Student: The target is a putative MerR family transcriptional regulator, possibly just one domain of it: MANRDGAGRRLYAISVVAELVGTGQQNIRLYERRGLLTPERTDGGTRQYSESDLAVLRRIAELLDEGLNLAGVAKVLELEMDNARLRRQLQRARGRGASPGDGGSPQDSARAGHNDGDRPAEPTSEDVGT

The starting nanobody, numbered sequentially along its chain, is: QVQLQESGGGLVQPGGSLRLSCAASGSTSFITQMGWYRQAPGKQRELVAAINMFGSARYADSVKGRFTISRDNAKNTVYLQMNSLKPEDTAVYYCTATDVEEDVRYWGQGTQVTVSS

Folding the sequences together gives this model.
Amino acid sequence: MANRDGAGRRLYAISVVAELVGTGQQNIRLYERRGLLTPERTDGGTRQYSESDLAVLRRIAELLDEGLNLAGVAKVLELEMDNARLRRQLQRARGRGASPGDGGSPQDSARAGHNDGDRPAEPTSEDVGT
Amino acid sequence: QVQLQESGGGLVQPGGSLRLSCAASGSTSFITQMGWYRQAPGKQRELVAAINMFGSARYADSVKGRFTISRDNAKNTVYLQMNSLKPEDTAVYYCTATDVEEDVRYWGQGTQVTVSS
């Protein structure tokens, strides 16, 4: 079951996210200590996890199962976020730029194939106008 | 292996503002979280704010709404904007960085913040 924060987003207790991901609570605390998660806390200090945190936890578990250590997991997560940001920037540039040259735009970068790994777009503040 | 260089501390009146900076150098490739702790005389060191490599931040209850942590990954630098400062914010502020590969936290030498009328 989930609680909600002041913005209405669902928040989960550590026991709930541990069960949903299939990862022990001690491992989730380890990932926080290693800087891969920064969950919200209640006034009493109890950890609360967002949907975004849950998605990160699931991705960590997948990457560990593929044989990466946590340092490798951190790098893959960083690269996946950068890739998603760059893909969105490219799509915006193509939509804005409406080919001024008519001579056959080559099939260049539109097929990144990362439509399944597109995790939280909100943090890319650079995509929102200044 | 990682050096942390703090700056921006000083003396300020209650209600005033300061901005702390901390640059990390050395073997910084696996730093995931940076942050600030503080220690007042006679008290234990406590977390003030932390920010991970994705920009998610956490704050001590005592500073929520007054302090803002931010990070420039290209410069390996973390900042702490401290507004509405109170005498109880007087402390030595320490920069920290967490290395996920070594499971170690690096510490700066500290910068004094004094809030006094």

Tutor: Every structure and every verdict on binding here is a prediction from a modeled interface, not a measurement.

Student: In the first trial, does V100Q improve binding to the target?

Tutor: No, predicted binding declines, and the starting design remains the parent, the one we build on. The binder's V100, in CDR3, rests against the target's R34, L70 and A71, and its backbone hydrogen-bonds to R34. The glutamine variant cannot be placed with confidence, so its contacts are unknown. A longer, polar side chain probably suits this largely nonpolar patch poorly.

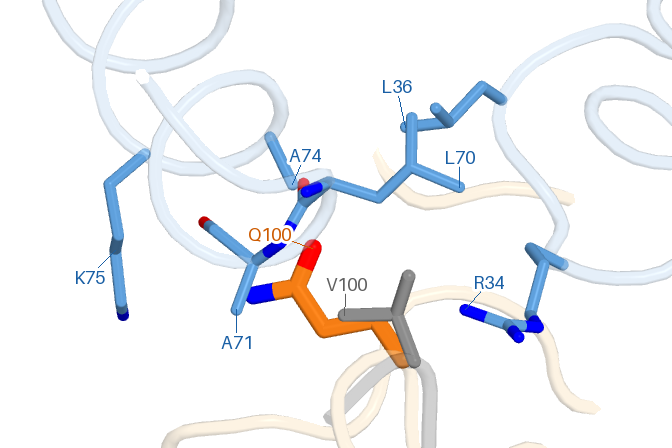
V100Q, laid onto the parent's pose, near the target's R34, L70 and A71, with the old side chain gray, the new one orange and target residues blue. Only one of the repeated predictions is pictured each time, with dashes for its possible hydrogen bonds; only those that persist from model to model count as bonds in the text.

Student: Does Q33Y/F54W make the nanobody a weaker binder?

Tutor: Yes, it is predicted to be weaker, so the parent stays. The binder's Q33, in CDR1, only grazes the target's E32, G35 and T38, while F54, in CDR2, lies against the target's helical L77 and M81. No reliable pose emerges for the variant. Both substitutions add bulk and could crowd the interface, but neither can be singled out.

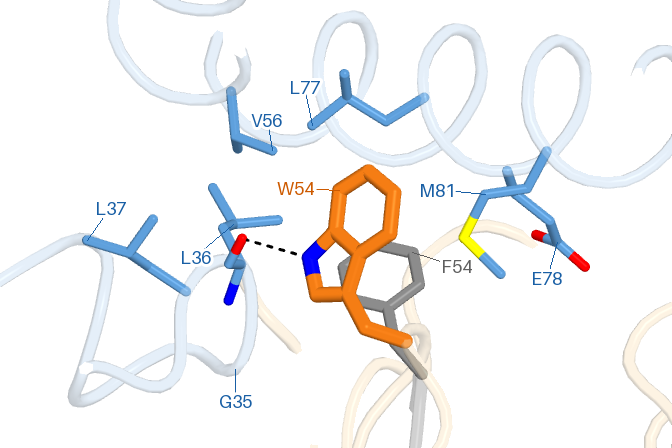
F54W near the target's L36, V56, L77 and M81.

Student: Should I expect E101Q to leave binding intact, or change it?

Tutor: Expect a large change for the better, and this variant becomes the parent. CDR3 position 101 leans on the target's A71 both before and after, so the contacts do not explain the gain. Glutamine keeps roughly the shape of glutamate without its charge, and a negative charge may be costly here, with no salt bridge to compensate.

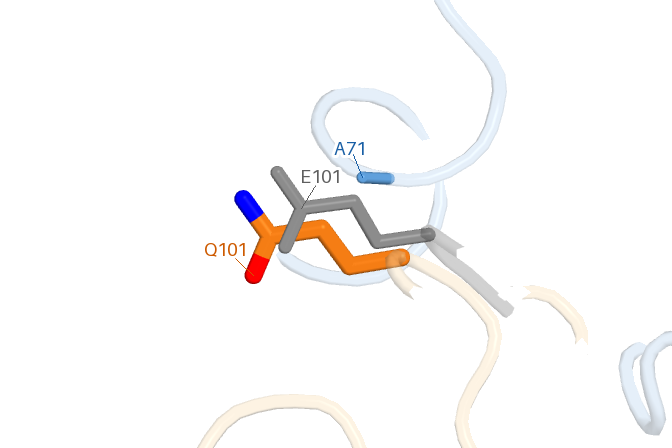
E101Q beside the target's A71.

Student: Is binding lost with D103P?

Tutor: No, the prediction is a gain, and the proline is carried forward. The binder's D103, in CDR3, forms salt bridges with the target's R33 and R34, whereas proline merely brushes R34. The pose shifts, and the binder's V100 trades its packing against R34 for the target's L36 and A74. Proline restricts the backbone, so it may favor a loop shape whose nonpolar packing outweighs the lost salt bridges.

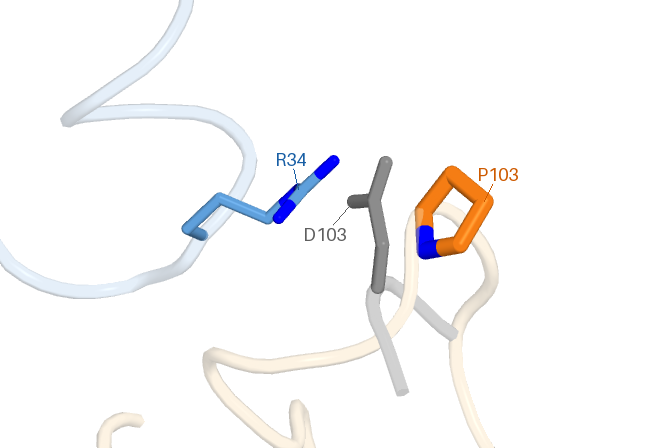
D103P near the target's R34, with the old binder laid onto the new pose.

Student: For binding, is T98I an upgrade or a downgrade?

Tutor: Neither; it is a predicted sideways move, and the parent keeps its threonine. The pose shifts, but either side chain at this CDR3 position sits against the target's R34. Both branch close to the backbone, and the threonine hydroxyl apparently adds little that a nonpolar group cannot match.

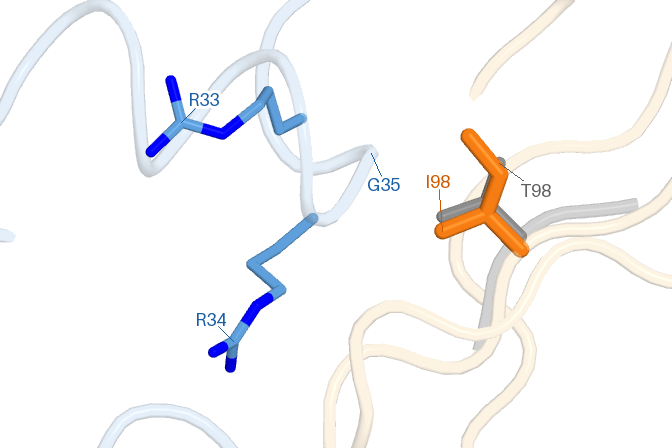
T98I near the target's R33, R34 and G35.

Student: Compared with the parent, does S29R/F54N improve binding?

Tutor: No, modeled binding falls sharply, and the pair is dropped. CDR1 position 29 keeps its backbone hydrogen bond to the target's K75. The parent's F54 covers the target's V56, L77 and M81, but asparagine reaches only M81. In the shifted pose, the binder's R58 gains salt bridges to the target's E40 and D53 and a hydrogen bond to its T38 backbone, without rescuing the design. Lost hydrophobic packing is the likely cause, though arginine near K75 could also be unfavorable.

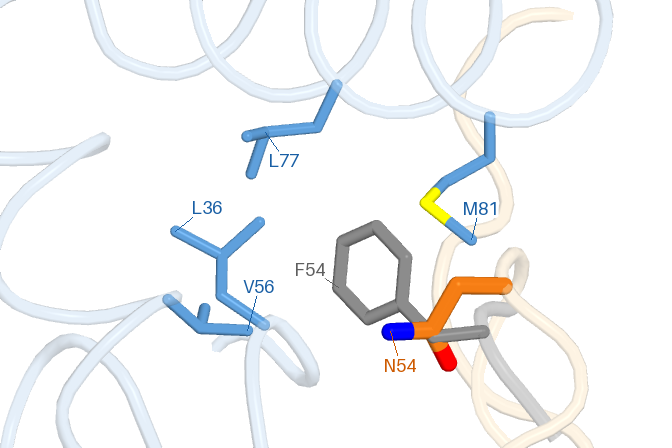
F54N near the target's V56, L77 and M81.

Student: Does N52D/V104F weaken the binder?

Tutor: No, it is predicted to bind more strongly and becomes the parent. The binder's N52, in CDR2, hydrogen-bonds to T38 in a target loop; aspartate keeps that bond and also engages the T38 backbone. CDR3 position 104 has no lasting target contact with either residue. The pose shifts, taking the binder's Q33 off the target's G35 and its M53 off A74. The added hydrogen bond may help, but so might an indirect effect of F104.

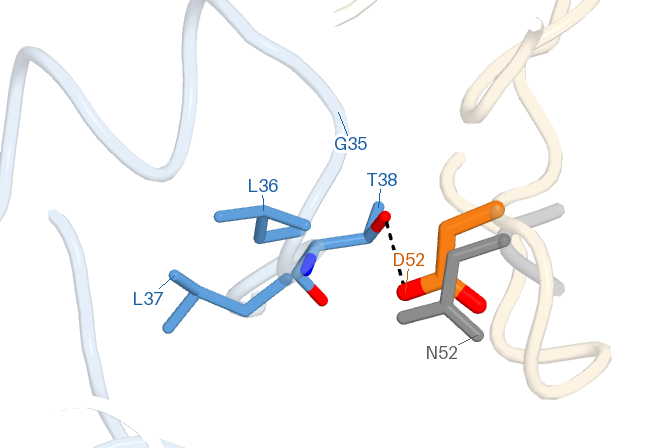
N52D near the target's G35, L36, L37 and T38.

Student: Would D52W/F54M/S56N/T98I preserve binding or change it?

Tutor: It changes for the worse in the prediction, so none of these is kept. Tryptophan 52 lies against the target's G35 and T38 but loses aspartate's hydrogen bonds. Methionine 54 retains the target's M81 while giving up V56 and L77. The binder's position 56, in CDR2, still only skims T38, and position 98 still meets R34. The losses at 52 and 54 are the likeliest causes, though the whole pose also moves.

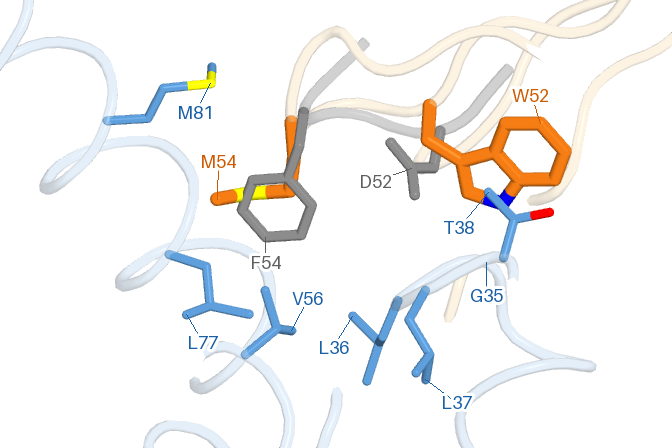
D52W and F54M near the target's G35, T38, V56, L77 and M81.

Student: Do we lose binding with F30I/T32E/D52E/P103G?

Tutor: Yes, predicted binding drops steeply, and the parent stands. In the parent's CDR1, F30 rests on the target's A71 and K75, and T32 sits against G35 while hydrogen-bonding to the R34 backbone. The binder's D52 holds the target's T38, and P103 lightly touches R34. The variant has no trustworthy pose. Glutamates may be too long for those close polar contacts, and glycine may loosen CDR3, but the blame cannot be divided.

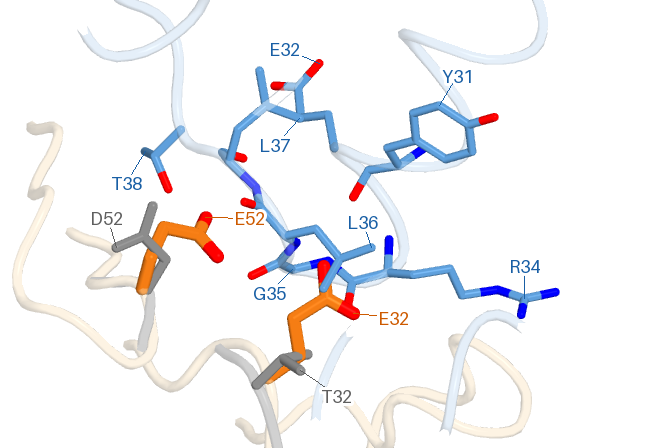
D52E and T32E, laid onto the parent's pose, near the target's R34, G35 and T38.

Student: Is D52I/F54Y/R58L/Q101K a step up or down?

Tutor: A step down, by prediction, and it is set aside. Isoleucine 52 cannot make aspartate's hydrogen bonds to the target's T38. In the shifted pose, tyrosine 54 leaves the target's V56 but keeps L77 and M81, adds L36 and E78, and hydrogen-bonds to the L36 backbone. Leucine 58, in CDR2, meets T38 and removes a positive charge from beside the target's R41, while lysine 101 stays on A71. Some of this looks helpful, so losing the bonds to T38 is a plausible but unproven cause.

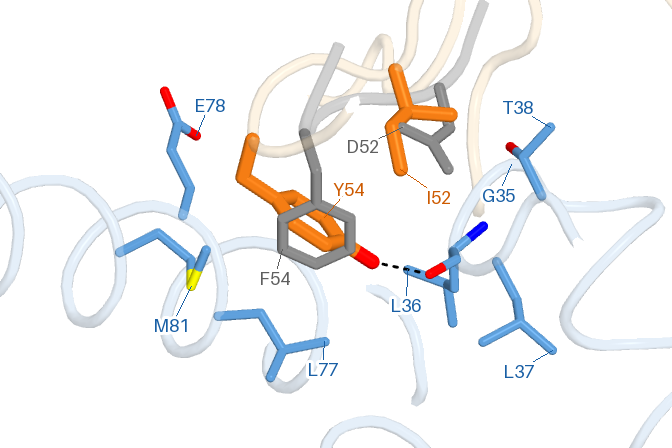
F54Y and D52I near the target's L36, T38, L77 and M81.

Student: Does F30I alone bind better than the parent?

Tutor: No, computed binding declines, so phenylalanine stays. Its ring spans the target's A71 and K75, whereas isoleucine contacts A74 and K75. The binder also loses the hydrogen bonds from its S29 backbone to K75 and from D52 to the target's T38 backbone. The broad ring seems to seat CDR1 on this helix in a way that a smaller, branched side chain cannot.

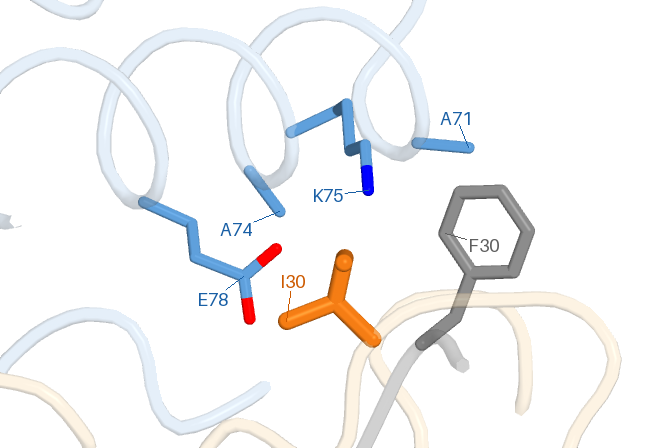
F30I near the target's A71, A74 and K75.

Student: Is the S56N/T98I variant a weaker binder?

Tutor: No, predicted binding is about the same, and we keep the parent. Asparagine 56, like serine, hardly reaches the target's T38, and isoleucine 98, like threonine, lies against its R34. Both substitutions seem tolerated, which strengthens the suspicion that D52W or F54M caused the decline when they accompanied this pair.

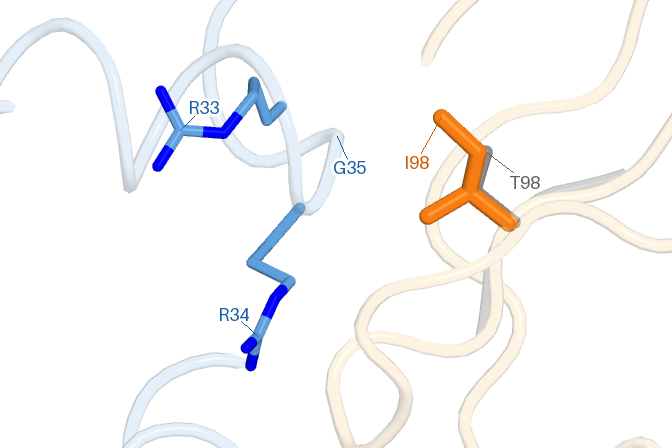
T98I beside the target's R33, R34 and G35.

Student: Should D52N/A57T/T98I/R105L leave binding as it is, or change it?

Tutor: It should change it for the better, according to the prediction, and this variant becomes the parent. The restored N52 keeps a hydrogen bond to the target's T38, though not to its backbone. Isoleucine 98 now covers the target's G35 as well as R34. Threonine 57, in CDR2, scarcely meets T38, and CDR3 position 105 stays out of steady contact. Elsewhere, the binder's T32 and F54 reach the target's L36, and its Q33 hydrogen-bonds to T38. A closer fit along this target loop may explain the gain, but no single substitution earns the credit.

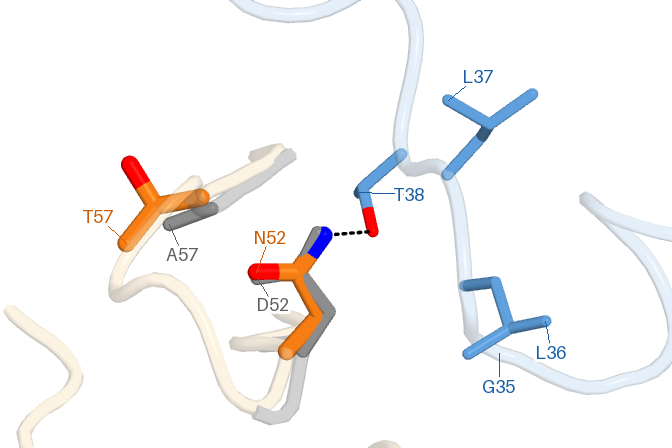
D52N and A57T near the target's G35, L36, L37 and T38.

Student: Is binding lost with F54M/P103D?

Tutor: Yes, modeled binding declines, and both are discarded. Methionine 54 keeps the target's V56, L77 and M81 but lets go of L36. Aspartate 103 regains a salt bridge to the target's R33. The pose shifts, and the binder's Q33 and N52 lose their hydrogen bonds to T38, although its S56 gains one and N52 finds the target's G35 backbone. This fits the earlier preference for proline over aspartate, but losing the ring may matter too.

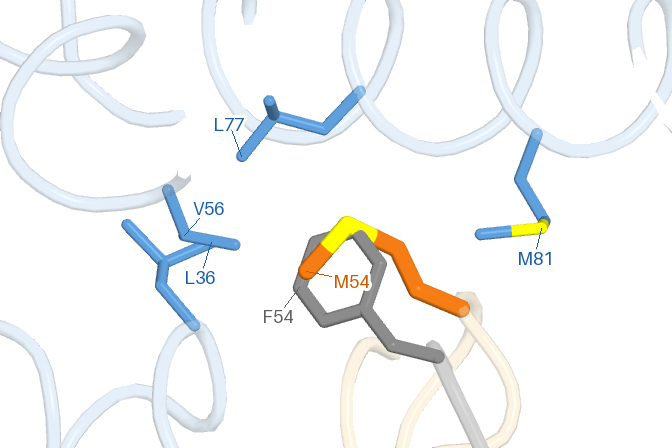
F54M near the target's L36, V56, L77 and M81.

Student: Is M53V an upgrade or a downgrade?

Tutor: A predicted downgrade, so methionine stays. The binder's M53, in CDR2, stretches to the target's L77 and E78, while valine reaches only E78. Again the binder's S56 bonds to the target's T38 in place of Q33 and N52. Valine is also hydrophobic, so the shortfall is probably one of length or shape.

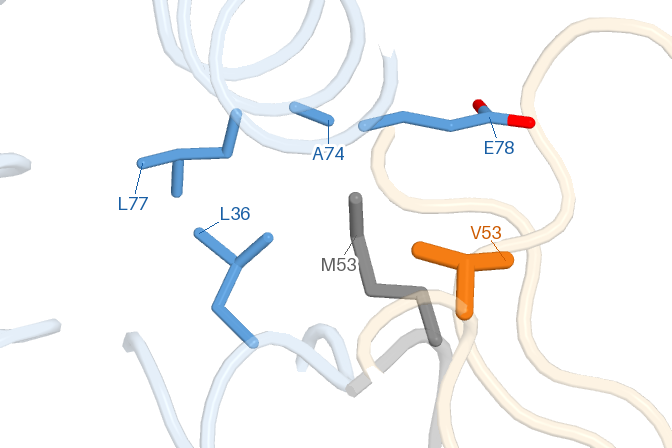
M53V near the target's L77 and E78.

Student: Against the parent, does E102P improve binding?

Tutor: No, predicted binding is much weaker, and the substitution is rejected. The backbone of the binder's E102, in CDR3, hydrogen-bonds to the target's R34, whereas proline makes no stable target contact. The binder's V100 also leaves the target's L36 and A74 and returns to R34, reversing the move seen with D103P. Proline lacks a backbone NH and limits backbone angles, either of which could disrupt the loop here.

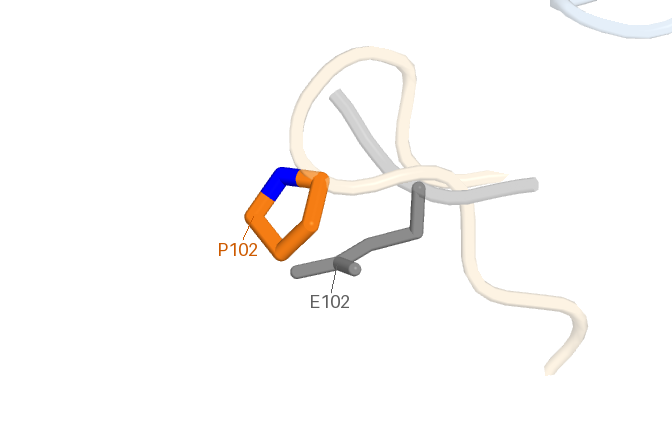
E102P, with no target residue close enough to be drawn.

Student: Which design is best overall?

Tutor: The one carrying A57T/T98I/E101Q/D103P/V104F/R105L relative to the start. It is predicted to bind far better than the starting nanobody, with a confidently modeled interface: QVQLQESGGGLVQPGGSLRLSCAASGSTSFITQMGWYRQAPGKQRELVAAINMFGSTRYADSVKGRFTISRDNAKNTVYLQMNSLKPEDTAVYYCTAIDVQEPFLYWGQGTQVTVSS

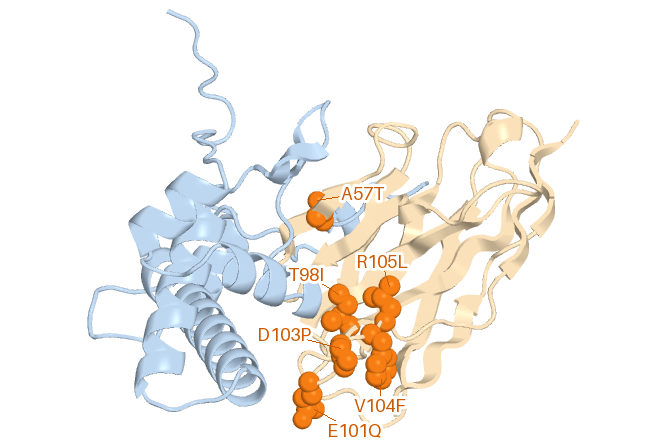
The whole final complex, with the target pale blue, the binder pale orange and side chains that differ from the start as orange spheres.

Student: So what does this target want from a binder?

Tutor: The predictions favor nonpolar packing on its helices and hydrogen bonds along its R34 to T38 stretch. On the binder, that means an aromatic F30 against the target's A71 and K75, a long M53 against L77 and E78, and a compact, nonpolar V100 among L36, L70, A71 and A74. F54 also appears important, covering the target's L36, V56, L77 and M81: every variant replacing it fares worse, though always with other substitutions present.

For polar contacts, the predictions favor a short asparagine or aspartate at binder position 52 for the target's T38, with T32 and the backbones of 100 and 102 bonding to the target's R34. They prefer neutral glutamine to glutamate at binder position 101 and proline to aspartate at 103, while 56 and 98 tolerate the modest changes tried. They argue against shrinking 30 or 53, putting glutamine at 100 or proline at 102, and chasing salt bridges at the expense of packing.